The target is methylenetetrahydrofolate reductase from SAR202 cluster bacterium Io17-Chloro-G9.

Target sequence: MDEGADFLVSQLFYDNTDFFKFLDRAEKAGINVPIIPGILPILSTGQIRRFTALCGAKLPAQLDQQLEKYADDDDAARELGVEYASRQVRELWDHGVPGVHFYVLNRSYSVSKILQNLALPGH

Starting nanobody, numbered sequentially along the chain: QVQLVESGGGLVQAGGSLRLSCGASGTYFINIRTGWYRQASGKQRELVASISIGGSTEYADSVKGRFTISRDNAKNTVYLQMNSLKPEDTAVYYCKAGLYSRGYIRSYWGQGTQVTVSS

Structure prediction before any mutation:
Amino acid sequence: MDEGADFLVSQLFYDNTDFFKFLDRAEKAGINVPIIPGILPILSTGQIRRFTALCGAKLPAQLDQQLEKYADDDDAARELGVEYASRQVRELWDHGVPGVHFYVLNRSYSVSKILQNLALPGH
Amino acid sequence: QVQLVESGGGLVQAGGSLRLSCGASGTYFINIRTGWYRQASGKQRELVASISIGGSTEYADSVKGRFTISRDNAKNTVYLQMNSLKPEDTAVYYCKAGLYSRGYIRSYWGQGTQVTVSS
């Protein structure tokens, strides 16, 4: 998780184009260490709406609409979060990203399910 | 290994047009930004136009309204359409691409293509 100064982890994003914009800024700044996208799987509708408001991350309208169905059902919101993060990671891999960093917040369920959803090398 | 290949240069009369192409070969990279630069004899290399992955463009003042940069992500190719060419546009034109591959951002330059505009 904490690797030290030999690479960078991006800030959180729920729209992969925000990672690509981060890469553009890093290129302009002359960053020469590896850059890894940072992913936080959604745990509940309420938690993620508060977190994105606090940190300034954009919650895409389509995703927010889907989360509304489960505003009172945190288990269902968590499963939507697993599926959403799985699609994020798959798209990033298809673009040649070598790996991702998961922010787990003391919860391993979602990361375990995401890894199960993905055909990762060495599993 | 990634390589950039420029094409489309040549000799053209003033007022004419040329389209330059910069193709990137290789697999599993993200083309973050590609730019066209030019170097006239005895001068420093200067930015002509660039385009980012998000489609944002930048142009030197001397070419605004005459040159258009565009990208075709399916072909991994960036184009520079040069219209209303002037003798002062004569230069070697280079593409430069910032590519993200295997976690690293690296810059690549093409070999250059000569553009000569006769009066």

Every structure and outcome here comes from a model's predictions, not from an experiment.

The first mutant is F29W/R33G, in the binder's CDR1. Phe29 grazes the target's His95, while Arg33 forms salt bridges with the target's Asp24 and Glu27 and lies against its Lys28. In simulations of the complex, this mutant is predicted to bind less favorably than the starting design. The model cannot place it reliably. Losing the charge pairing is a plausible cause, though the bulkier tryptophan may contribute.

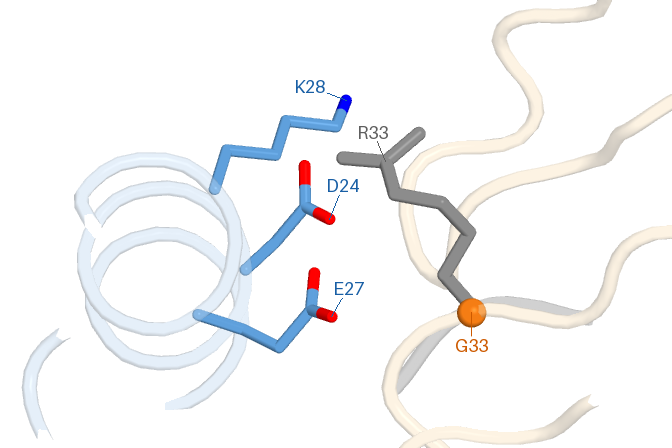
R33G near the target's Asp24, Glu27 and Lys28, with the old side chain in gray, the new in orange and target residues in blue. In every panel, a dashed line is a polar contact in that particular model; a bond that most other predictions lack is treated as absent in the text.

Next comes I30L/G103R. The binder's Ile30 rests on the target's Phe20 and His95, and Gly103, in CDR3, makes a backbone-to-backbone hydrogen bond with the target's Ile35. The predicted consequence is that binding worsens sharply. No dependable pose emerges. Glycine lets backbones approach closely, so arginine may not fit, but the two mutations cannot be separated here.

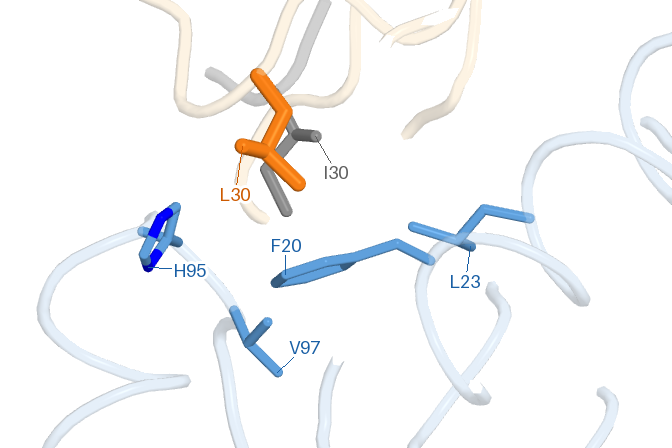
I30L laid onto the earlier pose, with the target's Phe20, Leu23, His95 and Val97.

I30L/Y100W/G103F changes the same two positions plus the binder's Tyr100, which touches the target's Leu23, Ile35, Val97 and Pro98 and hydrogen bonds to the Ile35 backbone. For this trio, the computed verdict is very unfavorable. Placement is again uncertain. Tryptophan lacks tyrosine's hydroxyl, and two larger side chains could crowd CDR3.

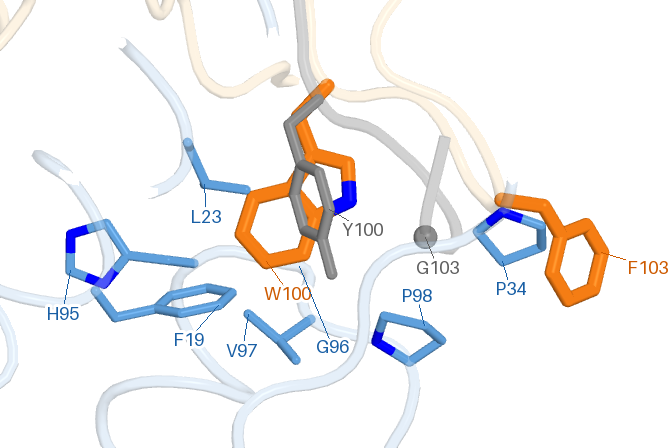
Y100W and G103F laid onto the earlier pose, with the target's Phe19, Leu23, Pro34, Val97 and Pro98.

Y104W enlarges a CDR3 ring that lies against the target's Val33 and Pro34. It would seem to leave predicted affinity about where it was. Tryptophan covers the same residues, suggesting that either ring suits this nonpolar patch. The starting design remains the current lead.

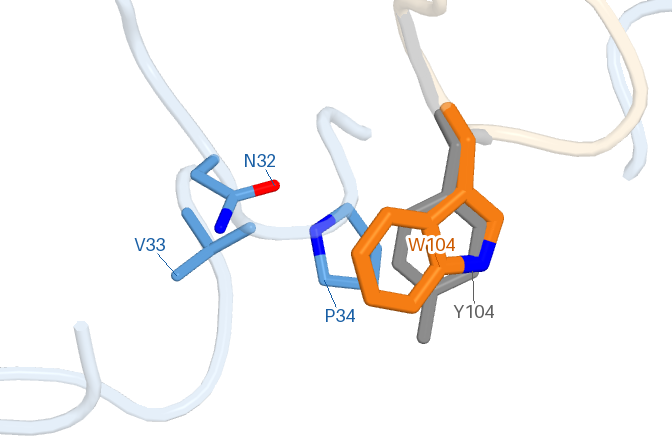
Y104W with the target's Asn32, Val33 and Pro34.

Y28R replaces a CDR1 tyrosine that leans on the target's Gly96. There is reason to expect that it makes binding stronger. Arginine keeps that contact and adds a hydrogen bond to the backbone of the target's Trp93. Carbonyls at the end of a helix are good partners for a positive hydrogen-bond donor, which probably explains the gain. Y28R becomes the current lead.

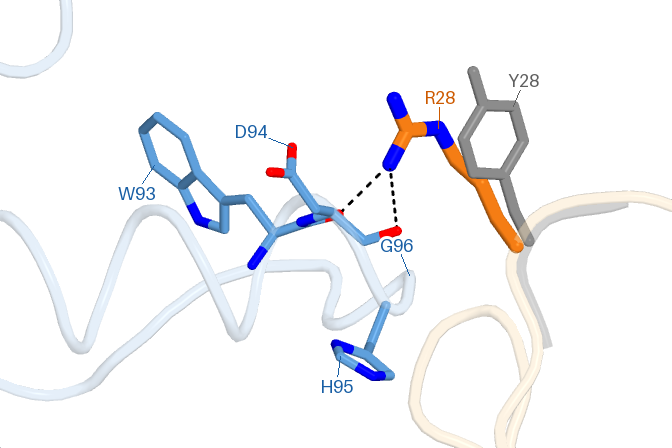
Y28R with the target's Trp93, Asp94, His95 and Gly96.

In F29Y/S52R/Y104H, the binder's Phe29 starts out brushing the target's His95, Ser52 in CDR2 brushes its Asp24, and Tyr104 covers its Val33 and Pro34. Predicted binding verdict: worsened. Tyr29 stays peripheral and Arg52 forms a salt bridge with the target's Glu27, but His104 holds no lasting contact. The pose shifts, separating the binder's Ile30 from the target's Phe20 and the binder's Arg33 from Asp24. The smaller, more polar ring at 104 may be responsible.

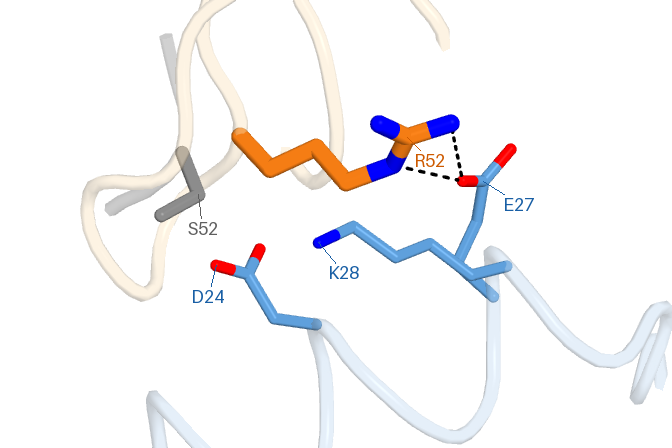
S52R with the target's Asp24, Glu27 and Lys28.

R33K/R102M alters two binder arginines: Arg33, paired with the target's Asp24 and Glu27, and Arg102, which skims its Gly96 and Pro98. In simulations, this mutant is predicted to bind far less favorably than the current lead. It finds no convincing pose. Lysine keeps the charge but may not bridge the acids as arginine's broad tip does, and methionine removes a charge altogether.

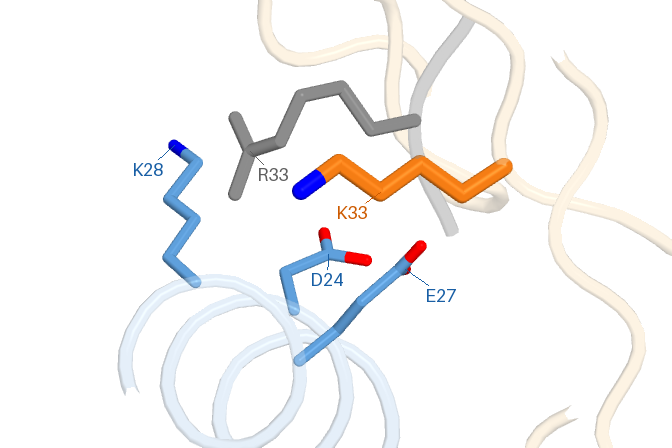
R33K with the target's Asp24, Glu27 and Lys28.

I32H/S52N changes the binder's Ile32, seated against Leu23, Asp24 and Glu27 on a target helix, and Ser52, at the edge of Asp24. The modelled consequence is that binding worsens greatly. The model cannot settle on an arrangement. A flat, polar histidine may fill isoleucine's niche poorly, although asparagine could share the blame.

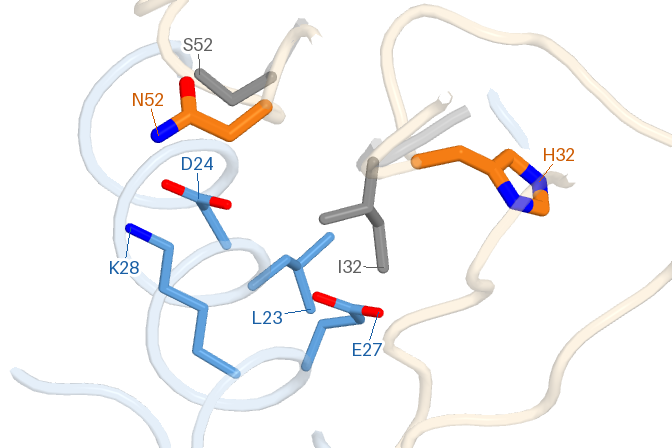
I32H and S52N laid onto the earlier pose, with the target's Leu23, Asp24, Glu27 and Lys28.

G103W/Y104F involves the binder glycine bonded to the target's Ile35 backbone and the neighboring tyrosine on its Val33 and Pro34. Looking at this pair, the predicted verdict is strongly unfavorable. There is no trustworthy pose. Since position 104 has already tolerated another large ring, bulk at 103 is the likelier problem.

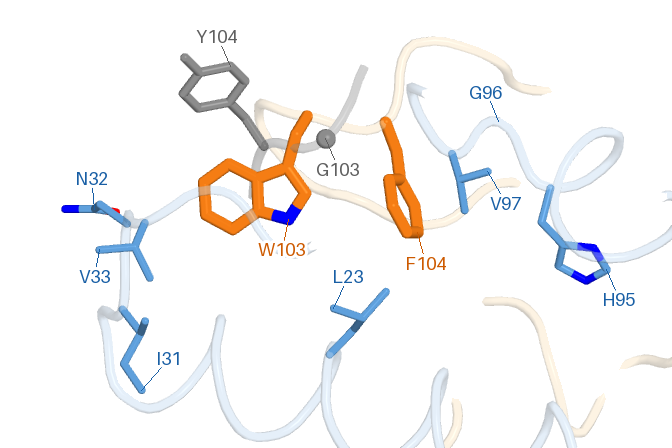
G103W and Y104F with the target's Leu23, Asn32, Val33, His95 and Val97.

F29H/S52R swaps two binder residues with only glancing contacts, Phe29 at the target's His95 and Ser52 at its Asp24. It would seem to leave predicted affinity higher. His29 remains marginal, while Arg52 forms salt bridges with the target's Asp24 and Glu27, despite lying against its positive Lys28. The binder's Ile53 also reaches Asp24, and its Arg33 lets go of Asp24 and Lys28. Arg52 looks like the source of the gain, which would put the earlier S52R mutant's decline down to its other mutations, though it is never tested alone. Both mutations join the current lead.

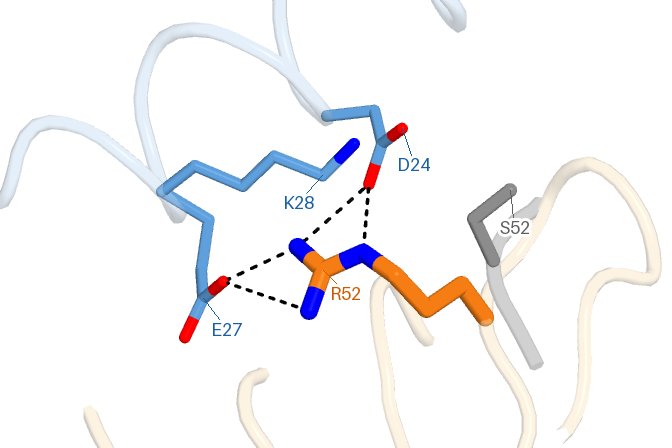
S52R with the target's Asp24, Glu27 and Lys28.

I32R/R102M/I105K touches three binder positions. Ile32 sits on the target's Leu23, Asp24 and Glu27, Arg102 skims its Gly96 and Pro98, and Ile105 nestles against its Ala26, Glu27 and Ile35. These mutations are expected to make binding weaker. The pose moves: Arg32 hydrogen bonds to the target's Ile31 backbone, Met102 meets its Phe7, Lys105 finds no stable partner, and the binder's Ile30 loses its hold. Even beside acidic residues, charged side chains seem poor substitutes for the isoleucines.

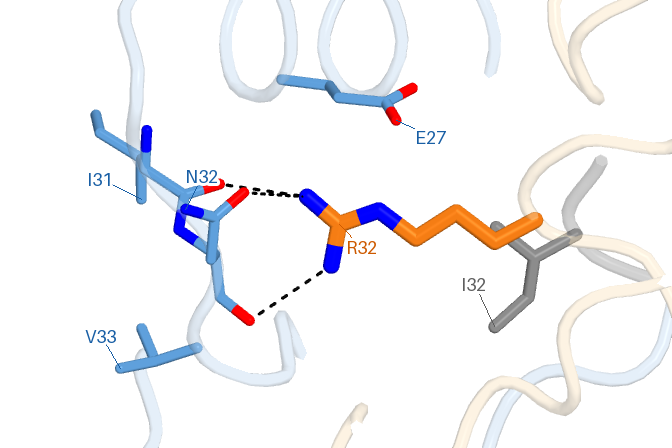
I32R, with the old binder laid onto the new pose, near the target's Glu27, Ile31, Asn32 and Val33.

I105Y changes just the binder isoleucine that sits among the target's Ala26, Glu27 and Ile35. Computed binding verdict: much worsened. The mutant cannot be placed with confidence, probably because a long, rigid ring does not fit where a compact branched side chain does.

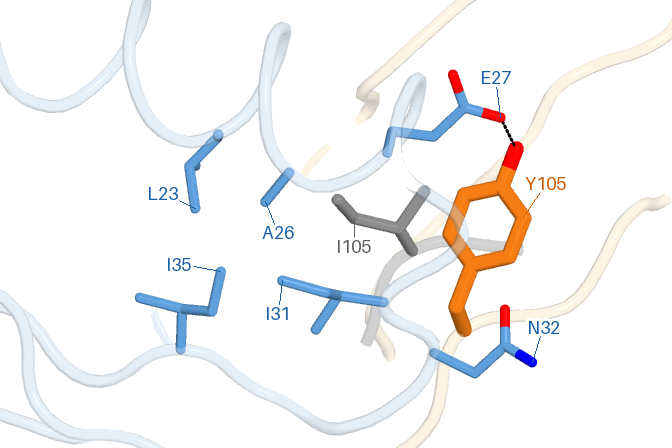
I105Y with the target's Leu23, Ala26, Glu27 and Ile35.

G54V/I105Y combines that replacement of Ile105 with one at the binder's Gly54, a CDR2 residue with no consistent target contact. In simulations, it is predicted to bind less favorably than the current lead. Val54 reaches the target's Lys21 and Asp24. Tyr105 touches and hydrogen bonds to the target's Glu27 but gives up Ala26 and Ile35, and the binder's Ile32 loses Asp24. The new bond apparently cannot repay the lost nonpolar contact.

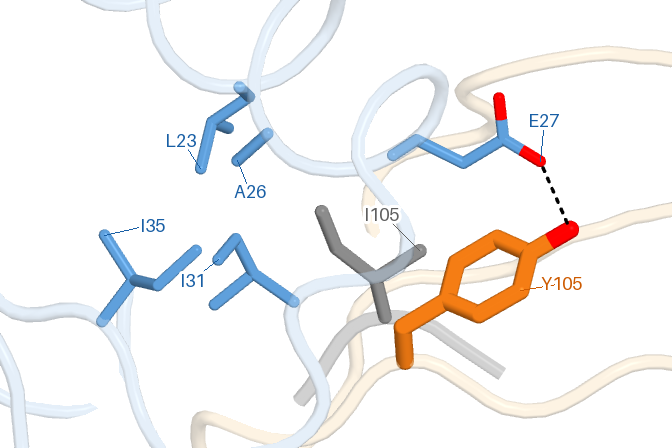
I105Y with the target's Leu23, Ala26, Glu27 and Ile35.

G54V alone gives a side chain to that unengaged binder glycine. The prediction is that binding holds about level. Valine again touches the target's Lys21 and Asp24, charged residues that presumably offer a nonpolar group little. This points to tyrosine as the liability in the previous mutant. The current lead is unchanged.

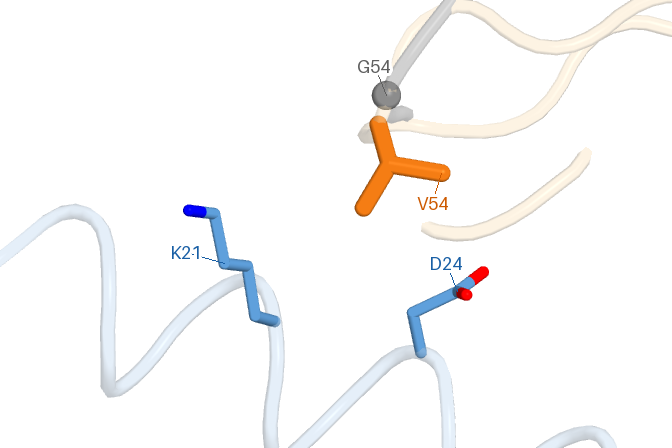
G54V with the target's Lys21 and Asp24.

In I30L/I53Y/R106N, the binder's Ile30 starts against the target's Phe20, Leu23 and His95, Ile53 against its Phe20 and Asp24, and Arg106 just within reach of its Asn32. Here the modelled verdict is favorable. Leu30 keeps Phe20 and His95 and adds a backbone-to-backbone hydrogen bond with His95, Tyr53 lies against Phe20, and Asn106 stays clear of the target. The binder's Arg28 now also touches the target's Trp93 and bonds to its Val97 backbone, while Tyr100 gains the target's Gly96. Snugger seating of CDR1 may explain the result, though no single mutation can be credited. All three enter the current lead, and leucine's presence hints that it was not the main trouble in the earlier I30L mutants.

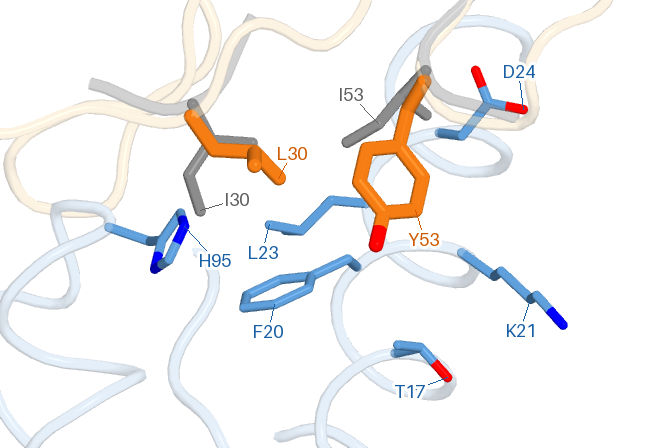
I30L and I53Y with the target's Phe20, Leu23, Asp24 and His95.

I105Y is now tried on this lead, again replacing the binder's contact with the target's Ala26, Glu27 and Ile35. It would seem to leave predicted affinity far lower. No reliable pose appears, so the changes elsewhere apparently make no room for the ring.

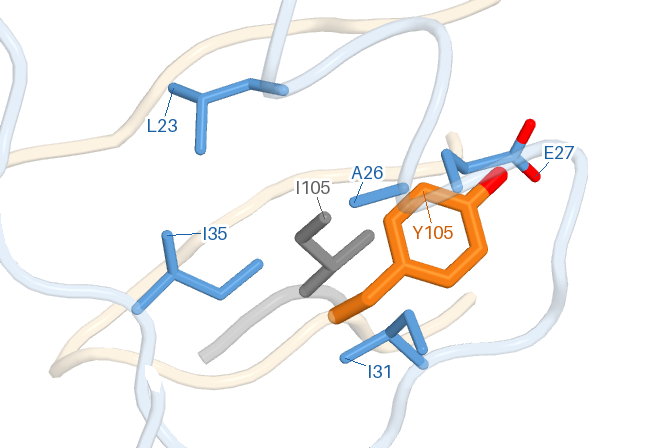
I105Y laid onto the earlier pose, with the target's Leu23, Ala26, Glu27 and Ile35.

H29F/I105Y pairs the same replacement with one at the binder's His29, which lightly touches the target's Asp94, His95 and Gly96. There is reason to expect that it makes binding much weaker. Phe29 remains on the fringe, and Tyr105 leaves isoleucine's site for the target's Asn32. CDR2 gains contacts with the target's Asp24, but the binder's Tyr100 and Tyr104 lose the target's Phe19 and Val33, respectively. A poorly fitting ring probably unsettles CDR3.

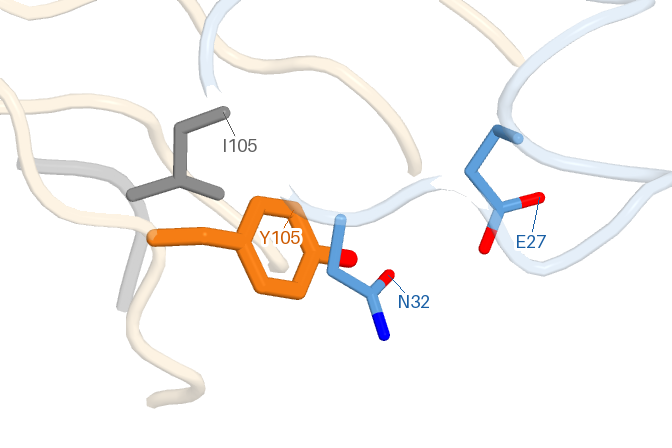
I105Y, with the old binder laid onto the new pose, near the target's Glu27 and Asn32.

R28I replaces the binder arginine that hydrogen bonds to the backbones of the target's Trp93 and Val97 and rests on Trp93 and Asp94. Predicted binding verdict: greatly worsened. Isoleucine touches only the target's His95, and the binder's Leu30 loses its backbone bond to that residue. With no side-chain donor, isoleucine likely cannot anchor the loop.

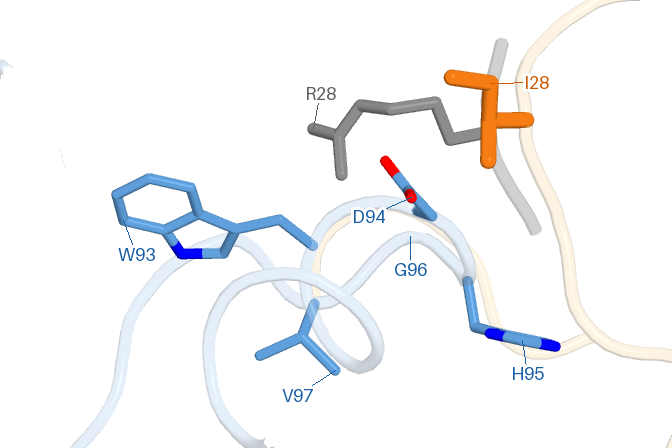
R28I with the target's Trp93, Asp94, His95, Gly96 and Val97.

The best design overall is Y28R/F29H/I30L/S52R/I53Y/R106N. It is predicted to bind far better than the start, with moderate confidence in the modelled interface.

Final sequence: QVQLVESGGGLVQAGGSLRLSCGASGTRHLNIRTGWYRQASGKQRELVASIRYGGSTEYADSVKGRFTISRDNAKNTVYLQMNSLKPEDTAVYYCKAGLYSRGYINSYWGQGTQVTVSS

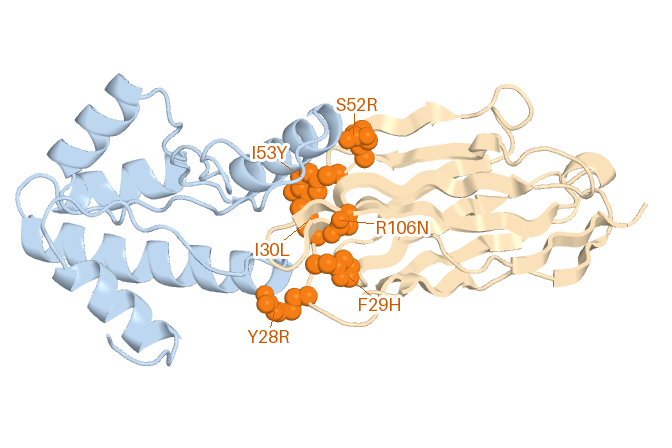
The whole final complex, with the target in pale blue, the binder in pale orange and side chains that differ from the start as orange spheres.

The predictions favor a binder that combines two arginines with closely fitted nonpolar contacts. Arginine at binder position 28 serves the target's backbone around Trp93 and Val97, and arginine at 52 meets the acidic Asp24 and Glu27. Leu30 and Tyr53 cover the target's Phe20, while compact isoleucines at 32 and 105 fit its helix from Leu23 to Glu27. In CDR3, the favored pattern is Tyr100 on the hydrophobic patch around the target's Leu23 and Val97, Gly103 against its Ile35 backbone, and tyrosine or tryptophan at 104 over its Val33 and Pro34.

The clearest things to avoid are tyrosine at binder position 105 and isoleucine at 28. Bulk at 103, polar or charged residues at 32, and replacing Arg33 or Arg102 also look risky, though these appear only alongside other mutations. Extra contact alone, as with valine at 54, brings no predicted gain.